Side-chain replacements in a minibinder against the ADRM1 DEUBAD domain

An arginine stood out among the largely hydrophobic residues of the binding site on the DEUBAD domain of human ADRM1, a proteasomal ubiquitin receptor. A script introduced replacements into a 71-residue minibinder against this site, building each mutant on the best design so far, termed the reference. Binding was never measured, and all structures and outcomes described here were computed predictions.

Target sequence: PAGPAGGQQVDLASVLTPEIMAPILANADVQERLLPYLPSGESLPQTADEIQNTLTSPQFQQALGMFSAALASGQLGPLMCQFGLPAEAVEAANKGDVEAFAKAMQNNAKPEQKE

Starting binder sequence: MKKFTLEEEKKLAIEVFRKFFEKKKGRKISDEEFKEILLKNEGFLKLIEKTKNPLIFILILPIFDIFIKKS

This is the structural model for those sequences.
Amino acid sequence: PAGPAGGQQVDLASVLTPEIMAPILANADVQERLLPYLPSGESLPQTADEIQNTLTSPQFQQALGMFSAALASGQLGPLMCQFGLPAEAVEAANKGDVEAFAKAMQNNAKPEQKE
Amino acid sequence: MKKFTLEEEKKLAIEVFRKFFEKKKGRKISDEEFKEILLKNEGFLKLIEKTKNPLIFILILPIFDIFIKKS
């Protein structure tokens, strides 16, 4: 079929799967870092279990897909730059290269501790 | 139990967006500075307006910060 004009396109939902996200979100330090961003309200997660359920939910996976499509279109480079993300991630976002963006994020998830 | 309309969720998502920038900068930002940030990120703002789950959508940004620092 001629459908894969872009080939195998990686999106953020295929990198941030519930299997990957669940152990990260089970960490109490991670949960404490998320709580300040959550507005007060009963419709939002307020407990560790609710946060984990939300961020492993299909609704969050769909949001990652929408974000990945916008990233692939090259529209999110200014956002990544203003957030202070690593230069590799910003360059990938400017190119609309979601795979390179994901790799840049993974490279920076392990701090360079030598030297 | 308080629930938010879609329009209220969009407004709250914008406030989360603002809080994220303030945390990254380490200071509060002015309304004028935030307006400039919004103007530079119109594509992202359109995503907030298009999604049916703005508050869930905006949580992607803090996840990136955590994903970078998980080590």

In the starting design, the binder's fourth helix laid Ile56, Phe57, Ile60, Ile63 and Phe64 against a target surface that included Leu34, Phe60, Phe67 and Phe101. Binder Asp65 formed a salt bridge with the target's arginine, Arg33, while binder Asn41 hydrogen-bonded to target Gln82 and the backbone of Leu79.

Our calculations indicated that Val16Ala, Ile68Leu and Lys70Ile were together about neutral toward complex formation. The smaller Ala16 lost target Pro39, and Leu68 lost target Leu85 and Pro86, but Ile70 gained hydrophobic contact with target Ile24 and Val30. Gains and losses may have cancelled, and the starting design remained the reference.

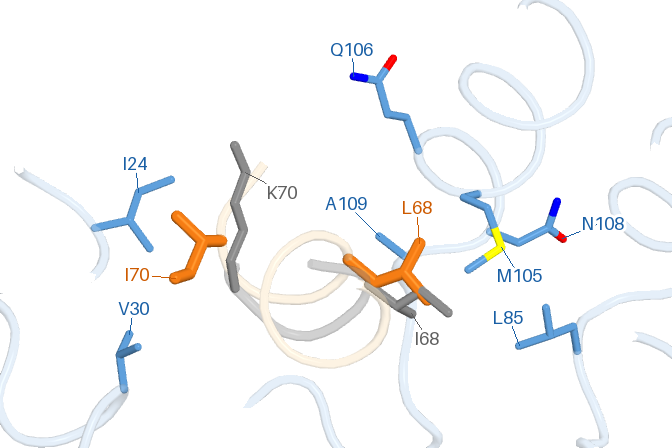
Ile68Leu and Lys70Ile, with old side chains in gray, new ones in orange, and target residues including Ile24, Val30 and Met105 in blue. Here and below, any dashes link polar atoms that lie close in one sampled model; the text goes by what most predictions agree on, which may be fewer bonds.

The combination of Met1Asn, Lys3Gln, Lys24Ile and Asp65Gln compromised predicted affinity and was discarded. Ile24 still rested on target Phe83, but Asn1 lost target Glu42, and the uncharged Gln65 gave up both the salt bridge and a backbone hydrogen bond to target Arg33. Losing this charge pair was a plausible cause, although it was not tested alone.

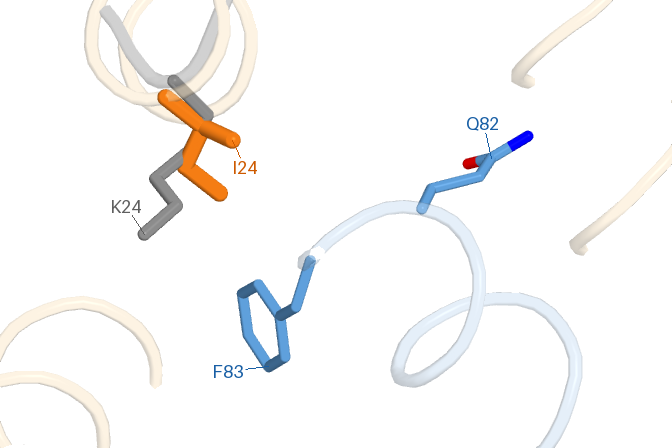
Lys24Ile beside target Gln82 and Phe83.

It seemed that Lys52Glu, Asn53Phe, Phe57Ile and Pro62Asp left predicted affinity slightly higher. The binder shifted, with Phe53 lying against target Gln59 and Gln62, Glu52 grazing the latter, and Ile57 retaining target Ala63 and Phe67. Asp62 traded the proline's packing for a salt bridge with target Arg33. Both charge pairing and the removal of a proline from a helix could have helped, but their effects were not separated. This mutant became the reference.

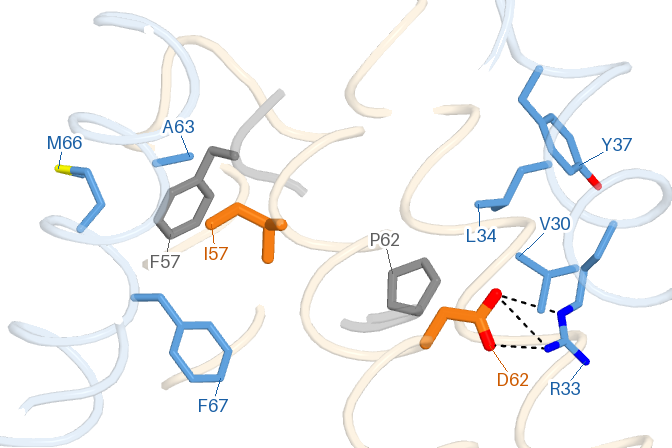
Phe57Ile and Pro62Asp with target Arg33, Tyr37, Ala63 and Phe67.

When Asn41Pro, Leu47Val and Phe53Asn were introduced, the predicted verdict for binding was impairment, and the reference stood. Proline, lacking the asparagine's amide, lost the hydrogen bonds to target Leu79 and Gln82. The binder moved, carrying Val47 toward target Leu76 and Leu79, and Asn53 toward target Met66. The lost bonds may have helped to hold it in register.

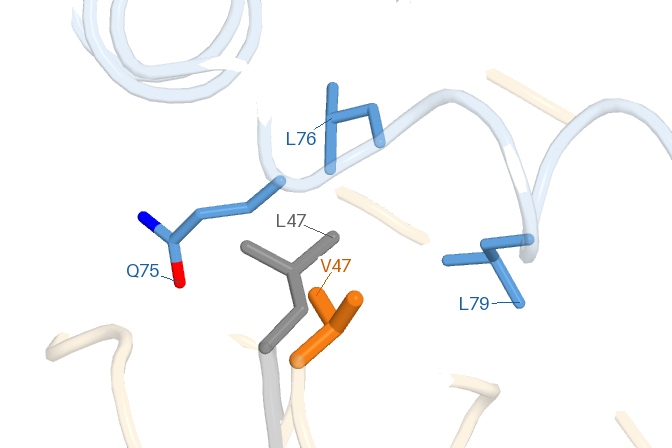
Leu47Val near target Gln75, Leu76 and Leu79, with the old binder superimposed on the new pose.

By our calculations, Lys24Tyr, Glu52Gln and Ile63Leu made little difference to complex formation, and they were not retained. Tyr24 lost a hydrogen bond to the backbone of target Phe83, and Gln52 remained peripheral. Leu63 met target Leu16, Met21 and Leu34, suggesting that this hydrophobic patch accepted either aliphatic shape.

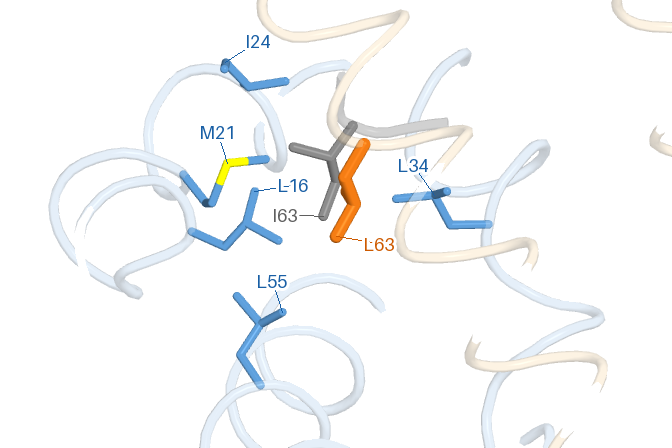
Ile63Leu among target Leu16, Met21, Ile24, Leu34 and Leu55.

Together, Ile37Ala, Asn41Arg and Leu47Val severely compromised predicted affinity and were rejected. The binder could not be placed with confidence, so its new contacts were unknown. Ile37 had scarcely reached the target, whereas Asn41 had supplied hydrogen bonds and Leu47 had covered target Met66, Phe67 and Ala70. As before, changing positions 41 and 47 together was unfavorable, and their contributions could not be told apart.

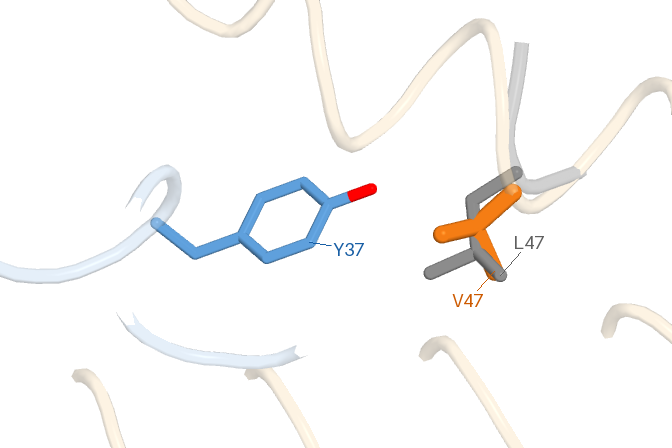
Leu47Val and target Tyr37, with the old binder overlaid on the new pose.

Met1Gln, Phe44Val, Ile60Tyr and Phe67Met appeared to leave computed affinity far lower, and the reference was kept. No reliable arrangement of the complex emerged. Binder Ile60 had nestled among target Phe60, Ala63, Leu64 and Phe67, where a larger, hydroxyl-bearing ring may not have fitted. Removing two of the binder's interface phenylalanines could equally have contributed.

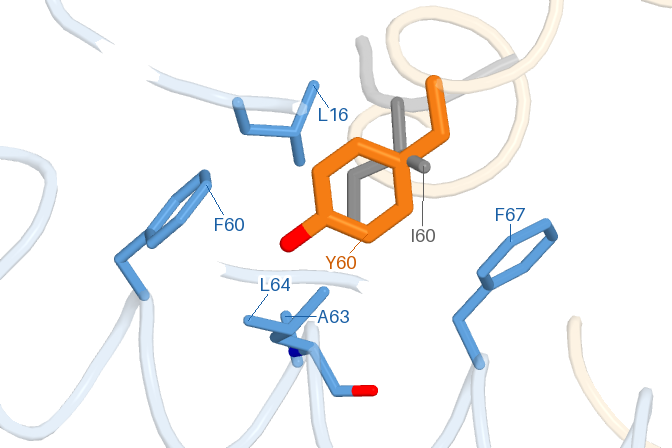
Ile60Tyr with target Leu16, Phe60, Ala63, Leu64 and Phe67.

With Asp65Glu alone, the predicted verdict for binding was essentially no change. In the reference, Asp65 lay against target Phe83, and Asp62 paired with target Arg33. The longer glutamate only brushed Phe83 but conserved the charge, which may explain why it was tolerated. The aspartate was retained.

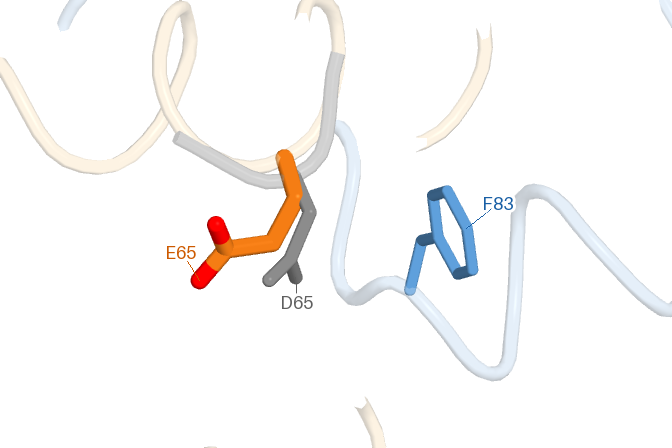
Asp65Glu beside target Phe83.

Our calculations indicated that Leu12Trp, Phe44Met and Ile68Leu strongly disfavored complex formation. The mutant had no dependable placement and was dropped. In the reference, binder Leu12 had contacted target Tyr37, and binder Phe44 had rested on target Leu79. Because Ile68Leu had appeared in a neutral mutant, the bulky tryptophan or the loss of the ring at position 44 seemed the likelier cause.

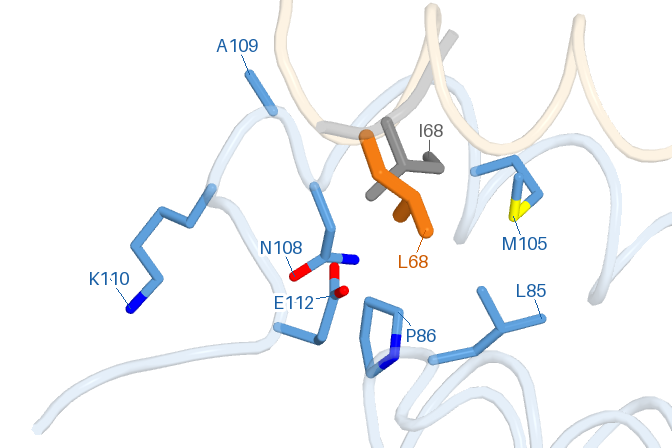
Ile68Leu with target residues including Leu85, Pro86, Met105 and Ala109.

The Leu59Met replacement slightly boosted predicted affinity. The leucine had only grazed target Leu25 and Leu34, whereas the methionine settled against target Leu34, Tyr37 and Thr54. Binder Ile58 and Asp62 also gained contact with Tyr37, in the latter case including a hydrogen bond. A longer, unbranched side chain probably reached surface that leucine could not, and this mutant became the reference.

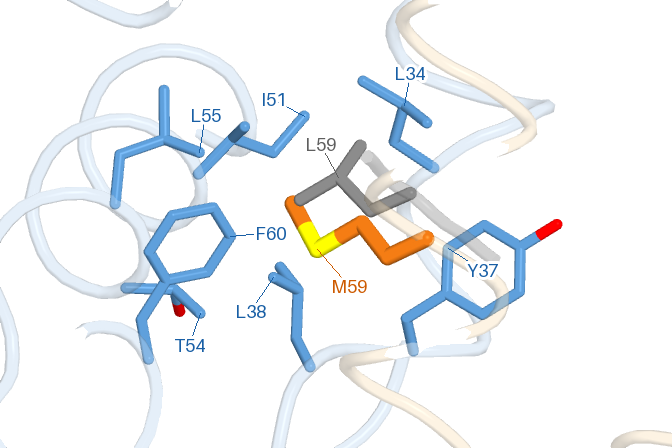
Leu59Met among target residues including Leu34, Tyr37, Thr54 and Phe60.

It seemed that Val16Gln, Phe67Leu and Ile68Val left predicted affinity about where it was. Binder Leu67 lost the ring's contacts with target Val15, Met21 and Met105, but Val68 picked up target Pro86 and Met105, and Gln16 leaned on target Tyr37. The packing was apparently redistributed without net benefit, and none was carried forward.

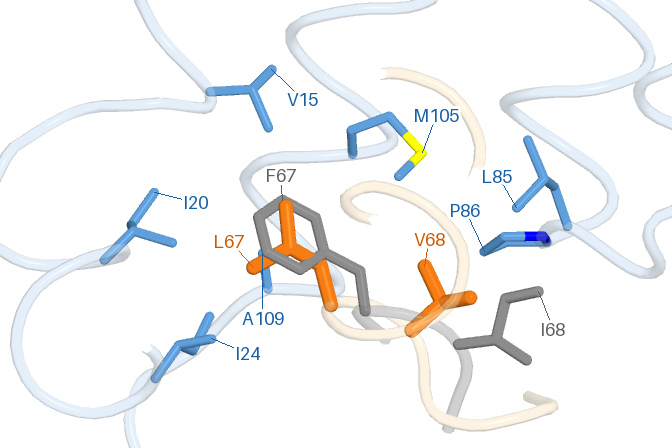
Phe67Leu and Ile68Val near target Ile20, Ile24, Leu85, Pro86 and Met105.

Once Leu55Trp, Ile56Asn, Leu61Trp and Ile63Asn were introduced, the computed verdict for binding was severe impairment, and the mutant was set aside. The binder shifted, and Trp55 reached target Pro39 while Trp61 added target Met80 and Leu85. Asn56 lost target Gln59 and Ala63, and Asn63 left target Leu16 and Met21 while hydrogen-bonding to Arg33. Small polar amides probably suited this hydrophobic face poorly, although the tryptophans' bulk may also have displaced the helix.

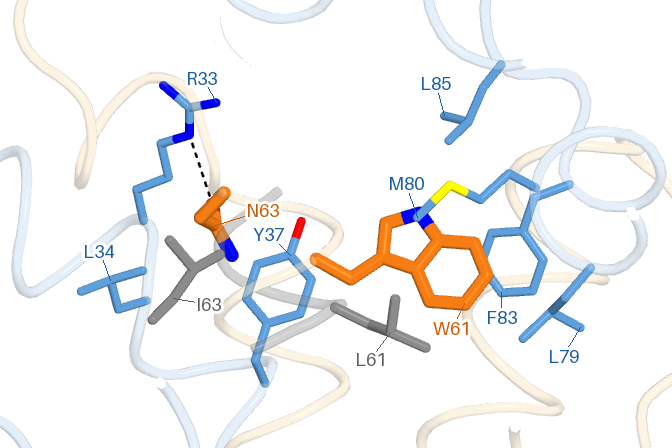
Leu61Trp and Ile63Asn with target residues including Arg33, Tyr37, Met80 and Phe83.

According to our calculations, Asn41Gly, Ile57Leu and Leu61Ser greatly disfavored complex formation, so the reference was unchanged. The binder's position was too uncertain for contacts to be assigned. Glycine had no side chain to replace that of Asn41, and serine was presumably a poor substitute for leucine against target Phe67, Leu79 and Phe83. An effect of the milder Ile57Leu could not be excluded.

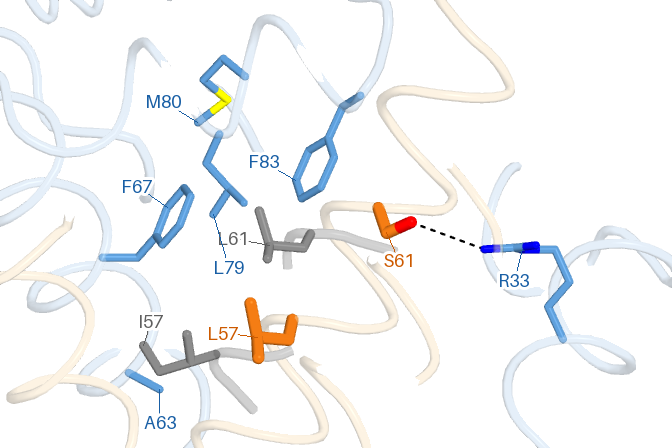
Leu61Ser and Ile57Leu with target residues including Ala63, Phe67, Leu79 and Phe83.

The set Glu52Leu, Phe53Ser and Ile56Thr sharply reduced predicted affinity and was discarded. Again, no trustworthy binding mode was found. Binder Phe53 and Ile56 had together covered target Gln59, Phe60, Gln62 and Ala63, and smaller, more polar side chains may have been unable to maintain that packing.

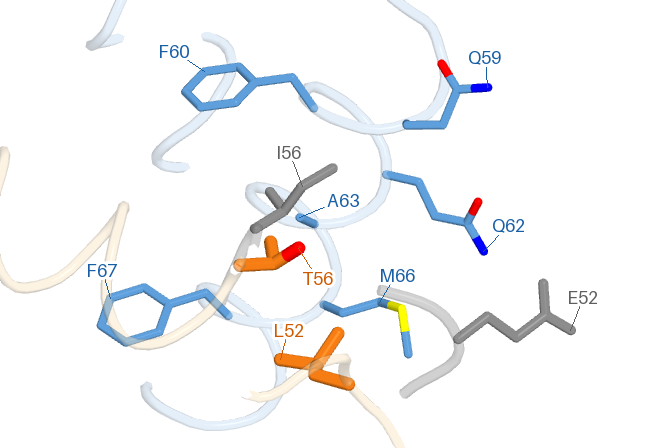
Ile56Thr and Glu52Leu with target residues including Gln59, Phe60, Gln62 and Ala63.

Leu45Val, Ile56Tyr and Phe64Ile appeared to leave predicted affinity higher, and this mutant became the reference. Tyr56 retained target Gln59 and Phe60 and exchanged Ala63 for Thr54. Ile64 kept target Phe67, Phe101 and Met105 and added Leu85, while the binder's backbone at positions 66 and 67 gained hydrogen bonds to target Lys110. Position 45 made no stable contact before or after, so a better fit of the fourth helix was the likelier explanation, though no replacement was isolated.

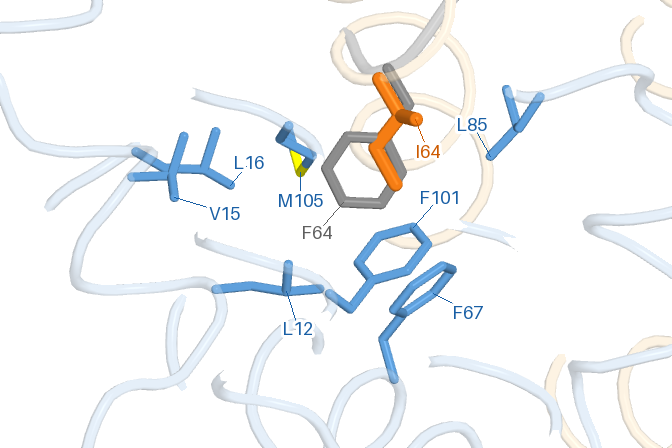
Phe64Ile among target residues including Phe67, Leu85, Phe101 and Met105.

This design was the best overall and was predicted to be far better than the start, with moderate confidence in its interface. It carried Leu45Val, Lys52Glu, Asn53Phe, Ile56Tyr, Phe57Ile, Leu59Met, Pro62Asp and Phe64Ile.

Final binder sequence: MKKFTLEEEKKLAIEVFRKFFEKKKGRKISDEEFKEILLKNEGFVKLIEKTEFPLYIIMILDIIDIFIKKS

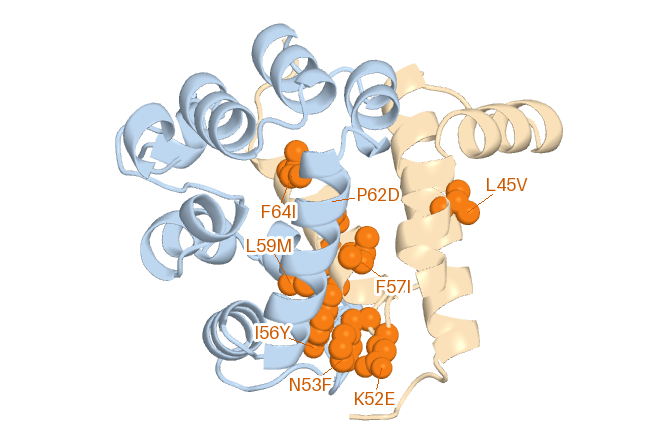
The final complex, with the target in pale blue, the binder in pale orange, and side chains that differ from the start as orange spheres.

Overall, the predictions favored a binder whose fourth helix presented a broad hydrophobic face. Aliphatic side chains at binder positions 57, 60, 61, 63 and 64 covered target Met21, Leu34, Phe60, Phe67, Leu79 and Phe101. Methionine at 59 reached target Tyr37 and gave the only improvement traced to a single replacement. The favored design also set aromatic rings at 53 and 56 against the helix bearing target Gln59, and acidic residues at 62 and 65 against target Arg33. Elsewhere it retained the hydrogen-bonding Asn41 and the hydrophobic Phe44 and Leu47, while binder positions 67 and 68 tolerated somewhat smaller hydrophobic residues.

The predictions disfavored mutants that replaced binder Asn41, removed the ring of Phe44, shortened Leu47, placed tyrosine at 60, left target Arg33 without an acidic partner, or put small polar residues at 53, 56, 61 or 63. Each of these cautions came from combined replacements and therefore remained an inference.